A nanobody against an acyl carrier protein

Our target is an acyl carrier protein from Naviculales, possibly just one domain of it. Proteins of this family hold growing acyl chains during fatty acid synthesis.

Target sequence: MFSAARLVASRVATRATSHAIMGALRPPPPSLAYTMRHFSAPPAFLDPAEVLDRIVTVVKNFDQVDPAKVNPAVKFADDLGLDSLDIVEVVMAIEDEFAIEIPDQEADKMSSIADAVEYISTHPMAK

Starting nanobody: QVQLVESGGGLVQPGRSLRLSCAASGYISRFSLMAWYRQAPGKQRELVASIFSNGVTYYADSVKGRFTISRDNGKNTVYLQMNSLKPEDTAVYYCNVGVREYWGQGTQVTVSS

This is the structural model for those sequences.
């Protein structure tokens, strides 16, 4: 197996990420900025406001969902009238929107838009 | 059991401001969502604004730009700064914690000349 660490090892060393540079308010060395542009950025959580907007849009696109009822404080079953199959479809649509898979045990806990926003906002691989 | 205590309501003239507060007390696990709802006479209770523990906010269109929700996680307290109040903002305002799990008793806001 390739070591992903070997592929990226030179990228982690001395490449002061934003953490090391933030307090200095100086442009990073050219090699550091260059290195960051050549690789996928380190896991950076999506902007939580963007996540909320995208999840709201996904949920509003379901035919049986009244768009006027959609807000962060809705529960899928109680407020939107979705049955268990509908909720599975909503979770799958969220997976597709953010290009991730949600483990069954996390999907089972996801009963509201707030739950989904929290999960996606803390997911390092969500796109 | 969680108790919610709202304050800051009252009677004000149009164009004025009020600041609502709601302190949650009792045993609570970390709440991801705190919110303000309102209910005008003859209407259903509606979401006004909400705020996640990470600071993300949501506003109903009717209040966007005029109201600001904020929270102090150390005090389990949520605030609603209501500026440029209009007669249509007249309602009982309810504090909510835990995605409609816990409710305050409400505080009356009346906007009238």
């Amino acid at each position: 197996m390739f070591s992903a660490a070997r592929l990226v090892a030179s990228r982690v060393a001395t490449r002061a990420t934003s953490h090391a540079i933030m307090g200095a308010l100086r442009p990073p060395p050219p090699s550091l900025a260059y290195t960051m542009r050549h690789f996928s950025a380190p896991p950076a959580f999506l902007d939580p406001a963007e996540v909320l907007d995208r999840i709201v849009t996904v949920v509003k696109n379901f035919d049986q969902v009244d768009p006027a009822k959609v807000n962060p404080a809705v529960k899928f079953a109680d407020d939107l009238g979705l049955d268990s199959l509908d909720i599975v479809e909503v979770v799958m649509a969220i997976e597709d929107e953010f290009a991730i898979e949600i483990p069954d045990q996390e999907a089972d806990k996801m009963s509201s838009i707030a739950d989904a926003v929290e999960y996606i906002s803390t997911h390092p691989m969500a796109k | 059991q969680v108790q919610l205590v709202e304050s800051g309501g009252g009677l004000v003239q149009p164009g004025r401001s009020l600041r609502l507060s709601c302190a949650a007390s009792g045993y609570i696990s970390r709440f991801s969502l705190m919110a303000w709802y309102r209910q005008a006479p003859g209407k259903q209770r509606e979401l006004v604004a909400s705020i996640f523990s990470n600071g993300v906010t949501y506003y109903a269109d009717s209040v966007k730009g005029r109201f600001t929700i904020s929270r102090d996680n150390g005090k389990n307290t949520v605030y609603l700064q209501m500026n440029s109040l209009k007669p249509e903002d007249t309602a009982v305002y309810y504090c909510n914690v835990g995605v409609r799990e816990y409710w305050g008793q409400g505080t009356q806001v009346t906007v009238s000349s």

The site on the target combines helical residues P48, A49, L52, A114, D115, V117 and E118 with loop residues N71, P72, A73, K75 and S112. Numbering runs sequentially along each chain, without an antibody numbering scheme. Every structure and binding effect here is a computed prediction and may be mistaken. Each step alters the parent sequence, meaning the best design up to that point, and is compared with it.

1. We begin in the binder's CDR2 with T57→S, at a threonine that only grazes target L52. Predicted binding is unchanged, and we keep the starting sequence. Serine brushes L52 just as lightly, so the missing methyl group probably contributes little.

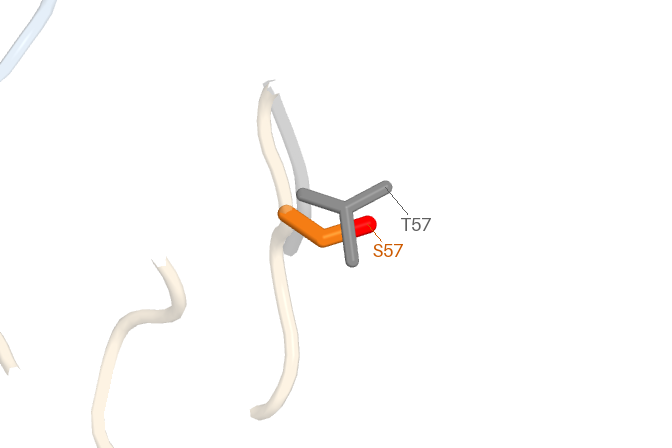
T57→S, with no target residue near enough to draw; close-ups show old side chains in gray, new ones in orange and target residues in blue. Each close-up shows one of several predicted models, with close polar atoms joined by dashes; only those that persist from model to model count as bonds in the text.

2. This step pairs Y58→N in CDR2 with V99→S in CDR3. The tyrosine lies against target L52, N71 and P72, and the valine against A73 and K75. The modelled interaction gets much weaker, and the pair is dropped. The binder can no longer be placed reliably. Both substitutions trade nonpolar surface for a smaller polar group, a plausible cause, but we cannot divide the blame.

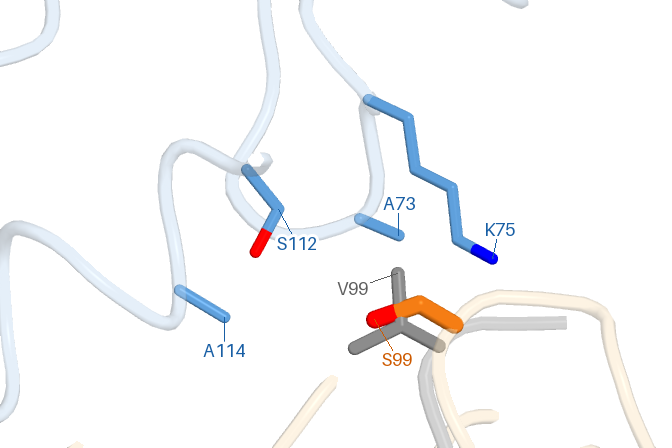
V99→S, overlaid on the parent's pose, with target A73, K75, S112 and A114.

3. In CDR1 we try L33→V, where leucine touches target A73. The calculation disfavors this variant, so leucine stays. Again the binding pose is uncertain. Valine is also hydrophobic, but it is shorter and branches nearer the backbone, so it may fail to reach the target.

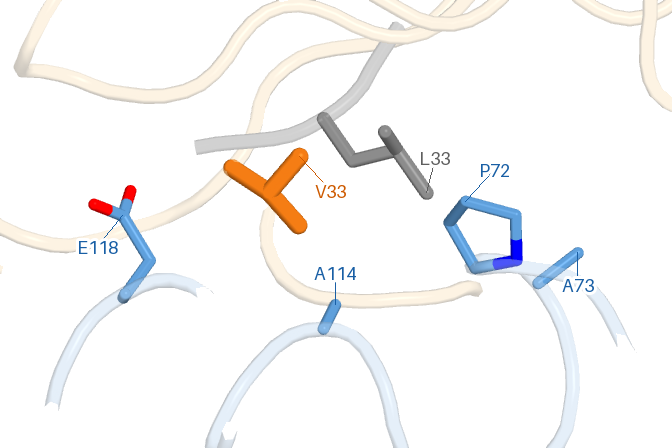
L33→V with target P72, A73, A114 and E118.

4. Next comes R100→G in CDR3. The arginine forms a hydrogen bond to the backbone of target A73 and a salt bridge with D79. Predicted binding is improved, and this becomes the parent sequence. Glycine makes no lasting contact itself, but elsewhere binder S32 now meets target E118, framework residue L47 meets A73, and F52 meets L52. Perhaps removing a long side chain, or freeing the backbone, lets the whole face settle better. An exposed salt bridge can be worth less than it looks, since both charges are already well solvated by water.

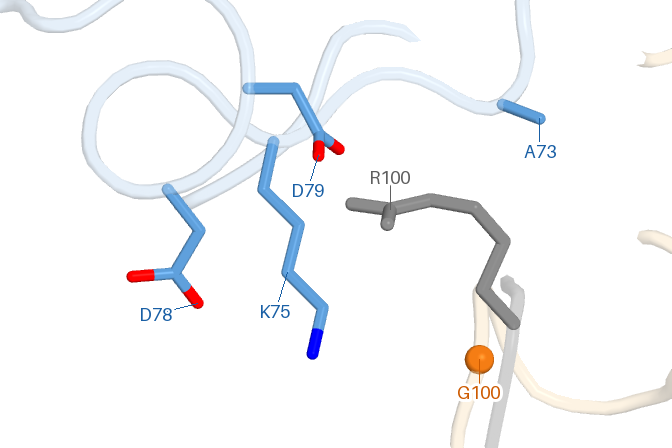
R100→G with target A73, K75, D78 and D79.

5. Now we make F52→W in CDR2, where the phenylalanine sits among target L52, P72, A114 and V117. The variant is far inferior by the score and is set aside. It has no dependable pose. The likely reading is that this hydrophobic patch accommodates a single ring but lacks room for the larger indole.

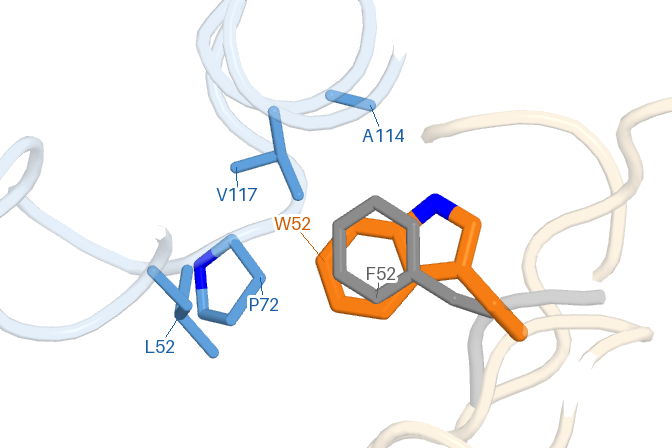
F52→W with target L52, P72, A114 and V117.

6. We return to binder position 58 with Y58→W. In the current parent sequence, the tyrosine rests on target N71 and P72. The modelled interaction gets stronger, and tryptophan is carried forward. It touches the same two residues, while binder L47 loses its contact with A73. The broader ring may cover this loop more fully, and proline is a good stacking partner for aromatic rings.

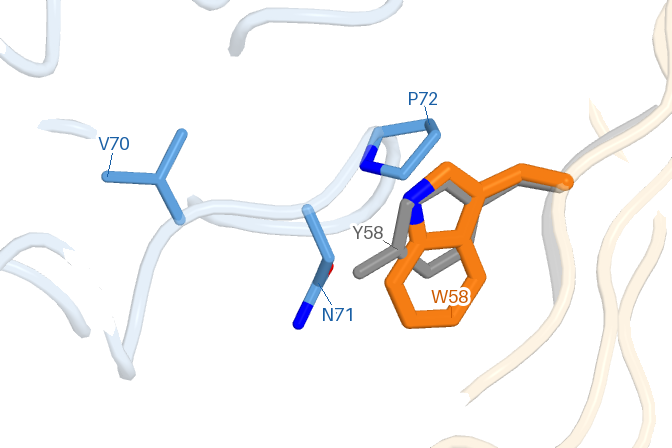
Y58→W with target V70, N71 and P72.

7. At the same position, W58→F replaces the indole lying over target N71 and P72. This design is expected to be a much weaker binder, so we retain tryptophan. Phenylalanine still reaches both residues, but binder F52 loses target L52. Aromatic character alone seems insufficient. Tyrosine and tryptophan are both larger and both carry a polar group; either feature could matter, though neither residue shows a hydrogen bond to the target.

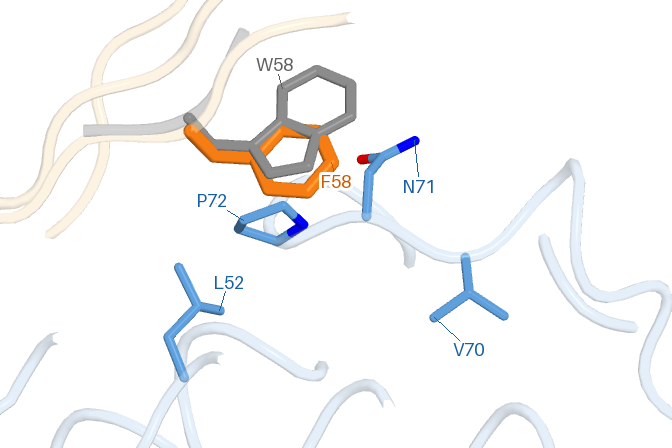
W58→F with target L52, V70, N71 and P72.

8. The substitution V56→I adds one carbon to a CDR2 residue that contacts target P48, A49 and L52. Predicted binding is sharply reduced, and valine remains. Isoleucine keeps P48 and A49 but loses L52. A larger residue touching less suggests a poor fit against the helix, although that one contact hardly explains so large an effect.

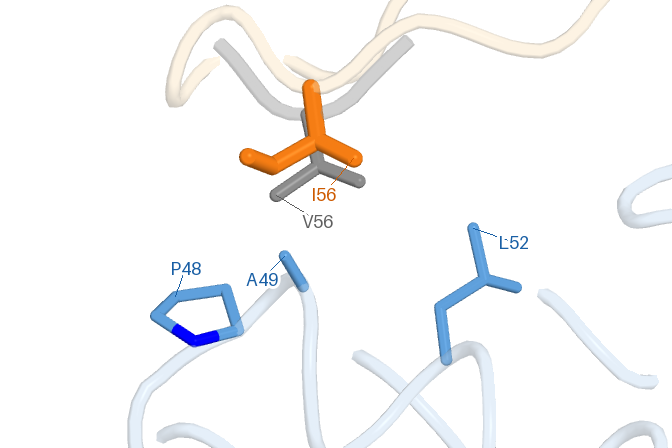
V56→I with target P48, A49 and L52.

9. With F52→M we revisit the binder's ring between target L52, P72, A114 and V117. The calculation disfavors the substitution, and we leave it behind. Methionine holds on to A114 and V117 but misses L52 and P72. Taken with the tryptophan result, this suggests that shape matters: phenylalanine spans the patch, whereas a slender chain covers only one side.

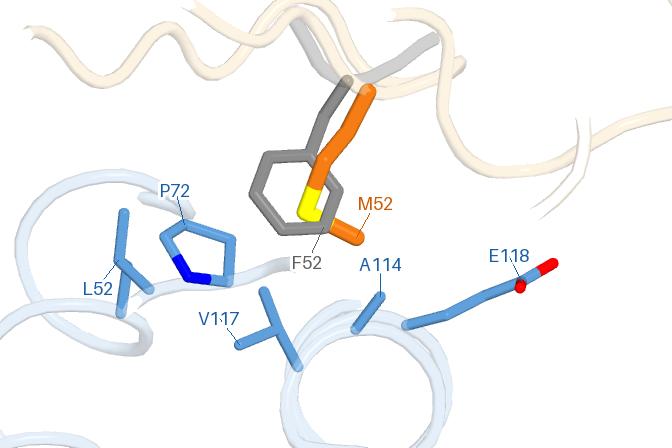
F52→M with target L52, P72, A114, V117 and E118.

10. Here two CDR2 substitutions come together, S50→G and N54→D. The serine is in marginal contact with target P72, and the asparagine leans on P48. The pair is far inferior by the score, so the parent sequence stands. Glycine has no persistent contact, aspartate still touches P48, and binder F52 and V56 both lose target L52. Glycine might loosen CDR2, or the new negative charge might suit this partly acidic surface poorly; the step cannot separate the two.

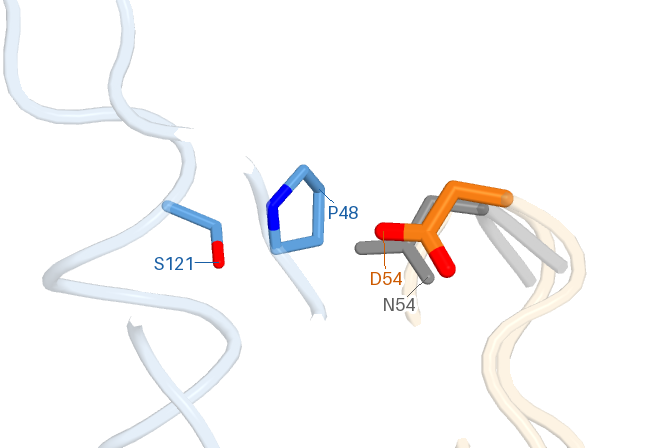
N54→D with target P48 and S121.

11. Back in CDR1 we test S32→D. The serine lies against target E118 and hydrogen bonds to it. The variant is neither favored nor disfavored by the calculation, and it is not adopted. Aspartate gives up those contacts and sits near the like charge of target D115. We might expect a penalty, and the contacts do not explain its absence.

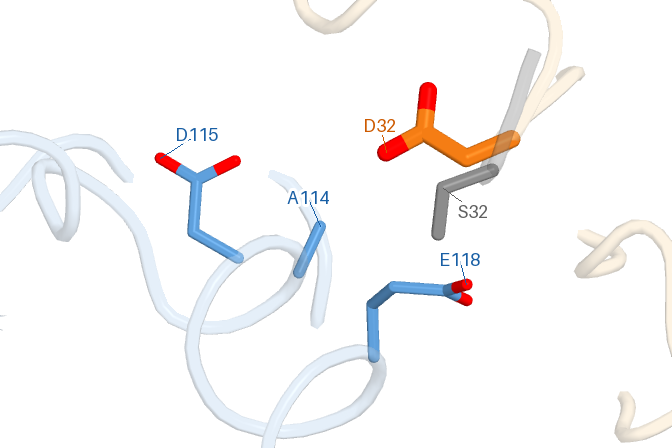
S32→D with target A114, D115 and E118.

12. We now combine S32→I, at the serine bonded to target E118, with N54→S, at the asparagine beside target P48. The result is expected to be a stronger binder, and both substitutions enter the parent sequence. Isoleucine lies against E118 without the hydrogen bond, serine keeps P48, and binder V56 loses target L52. Isoleucine may cover the nonpolar stem of the glutamate, or the smaller serine may fit better by the proline. Neither is tested alone, so the credit belongs to the pair.

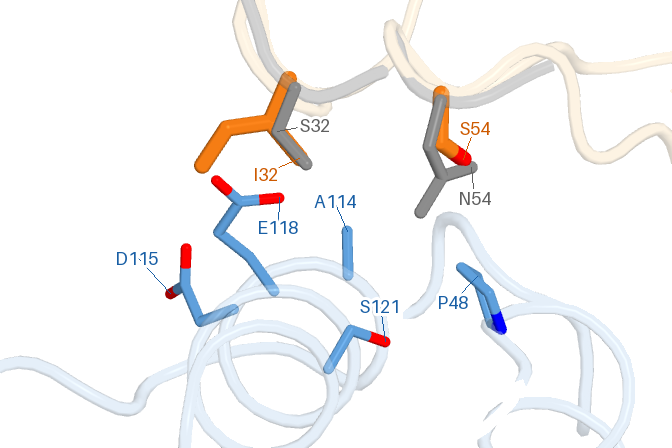
S32→I and N54→S with target P48, A114, D115, E118 and S121.

13. The substitution R30→S removes a charge from CDR1, at a residue with no consistent target contact. The modelled interaction is about as strong as before, and arginine stays. Serine makes no regular contact either, as we would expect for a position outside the interface.

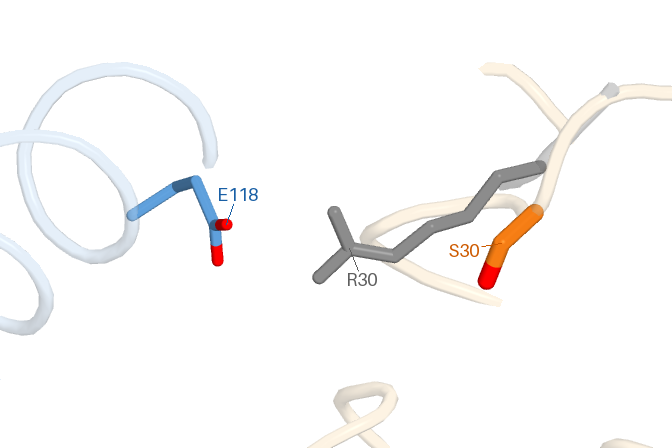
R30→S with target E118.

14. With W58→I we put a branched aliphatic chain in place of the rings over target N71 and P72. Predicted binding is greatly reduced, and the substitution is rejected. The complex no longer has a well-defined arrangement. Like the phenylalanine result, this suggests that hydrophobicity is not enough here, and that the loop prefers a large, flat partner, perhaps one with a polar edge.

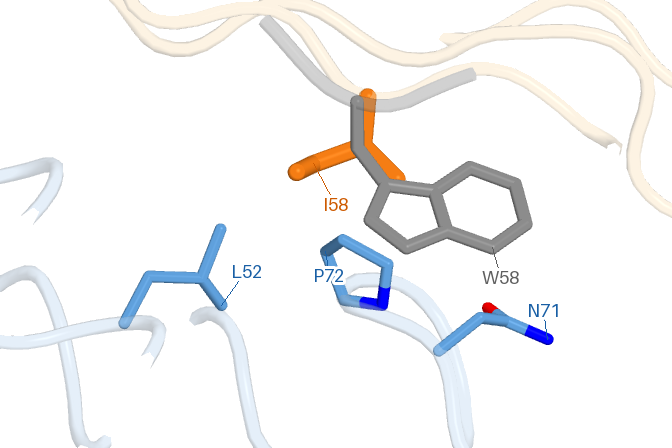
W58→I with target L52, N71 and P72.

15. In CDR3 we make V99→M. The valine's side chain contacts target A73 and K75, and its backbone hydrogen bonds to K75. The modelled interaction gets weaker, so valine is kept. Methionine preserves the backbone bond and reaches A114, but gives up the packing against A73 and K75. A compact, branched side chain seems to fit this loop better than a long, flexible one.

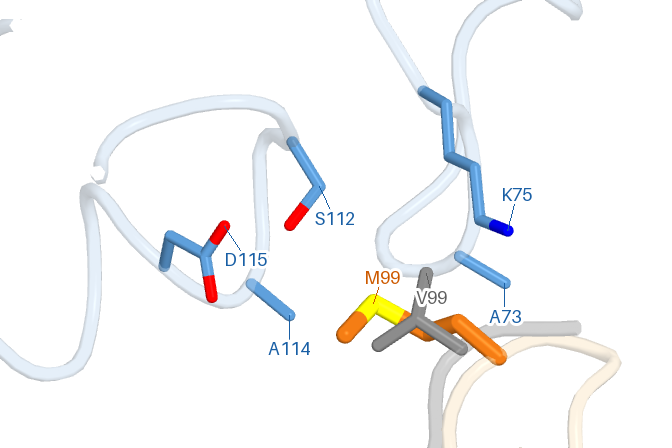
V99→M with target A73, K75, S112, A114 and D115.

16. The substitution S50→V enlarges the CDR2 serine that just skims target P72. This variant is inferior by the score, and we stay with serine. Valine makes fuller contact with P72, and binder L47 regains target A73, so the contacts do not account for the result. Valine might crowd neighboring binder residues, or the serine hydroxyl might help organize them.

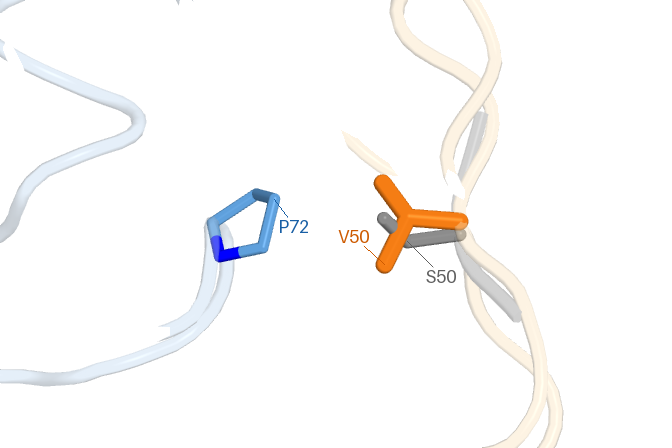
S50→V with target P72.

The best design overall is the one from step 12, carrying S32→I, N54→S, Y58→W and R100→G. It is expected to be a much stronger binder than the starting nanobody, and its interface is modelled with confidence.

Final sequence: QVQLVESGGGLVQPGRSLRLSCAASGYISRFILMAWYRQAPGKQRELVASIFSSGVTWYADSVKGRFTISRDNGKNTVYLQMNSLKPEDTAVYYCNVGVGEYWGQGTQVTVSS

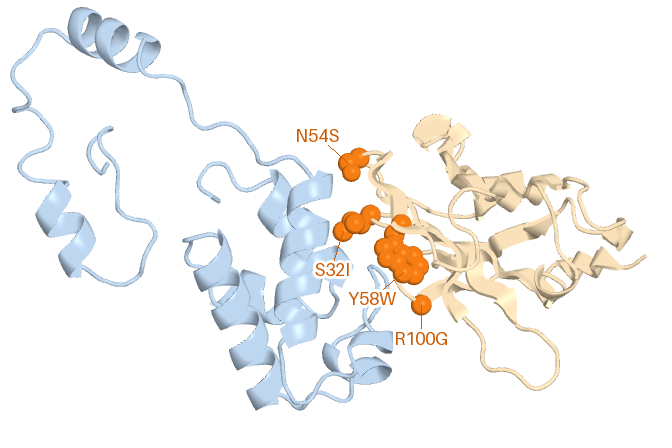
The final complex, with the target in pale blue, the binder in pale orange and side chains that differ from the start as orange spheres.

So what does this target want? The predictions favor a mostly nonpolar, closely fitted face centered on target P72. Binder F52 spans L52, P72, A114 and V117, and phenylalanine does better there than tryptophan or methionine. Position 58 needs a large aromatic over N71 and P72, with tryptophan ahead of tyrosine. Leucine at 33 reaches P72, A73 and A114, valine at 56 fits P48 and A49, and valine at 99 fits A73 and K75 while its backbone bonds to K75. Framework L47 adds a contact with N71.

Around that core, the predictions favor glycine over arginine at binder position 100, serine at 50, and isoleucine at 32 together with serine at 54. Positions 30 and 57 tolerate serine without benefit. They argue against shrinking 33 or 58, enlarging 50, 52 or 56, and swapping branched valine for methionine at 99. Above all, they caution against judging a substitution by its contacts alone: here a design can lose a salt bridge and gain predicted binding, or add packing and lose it.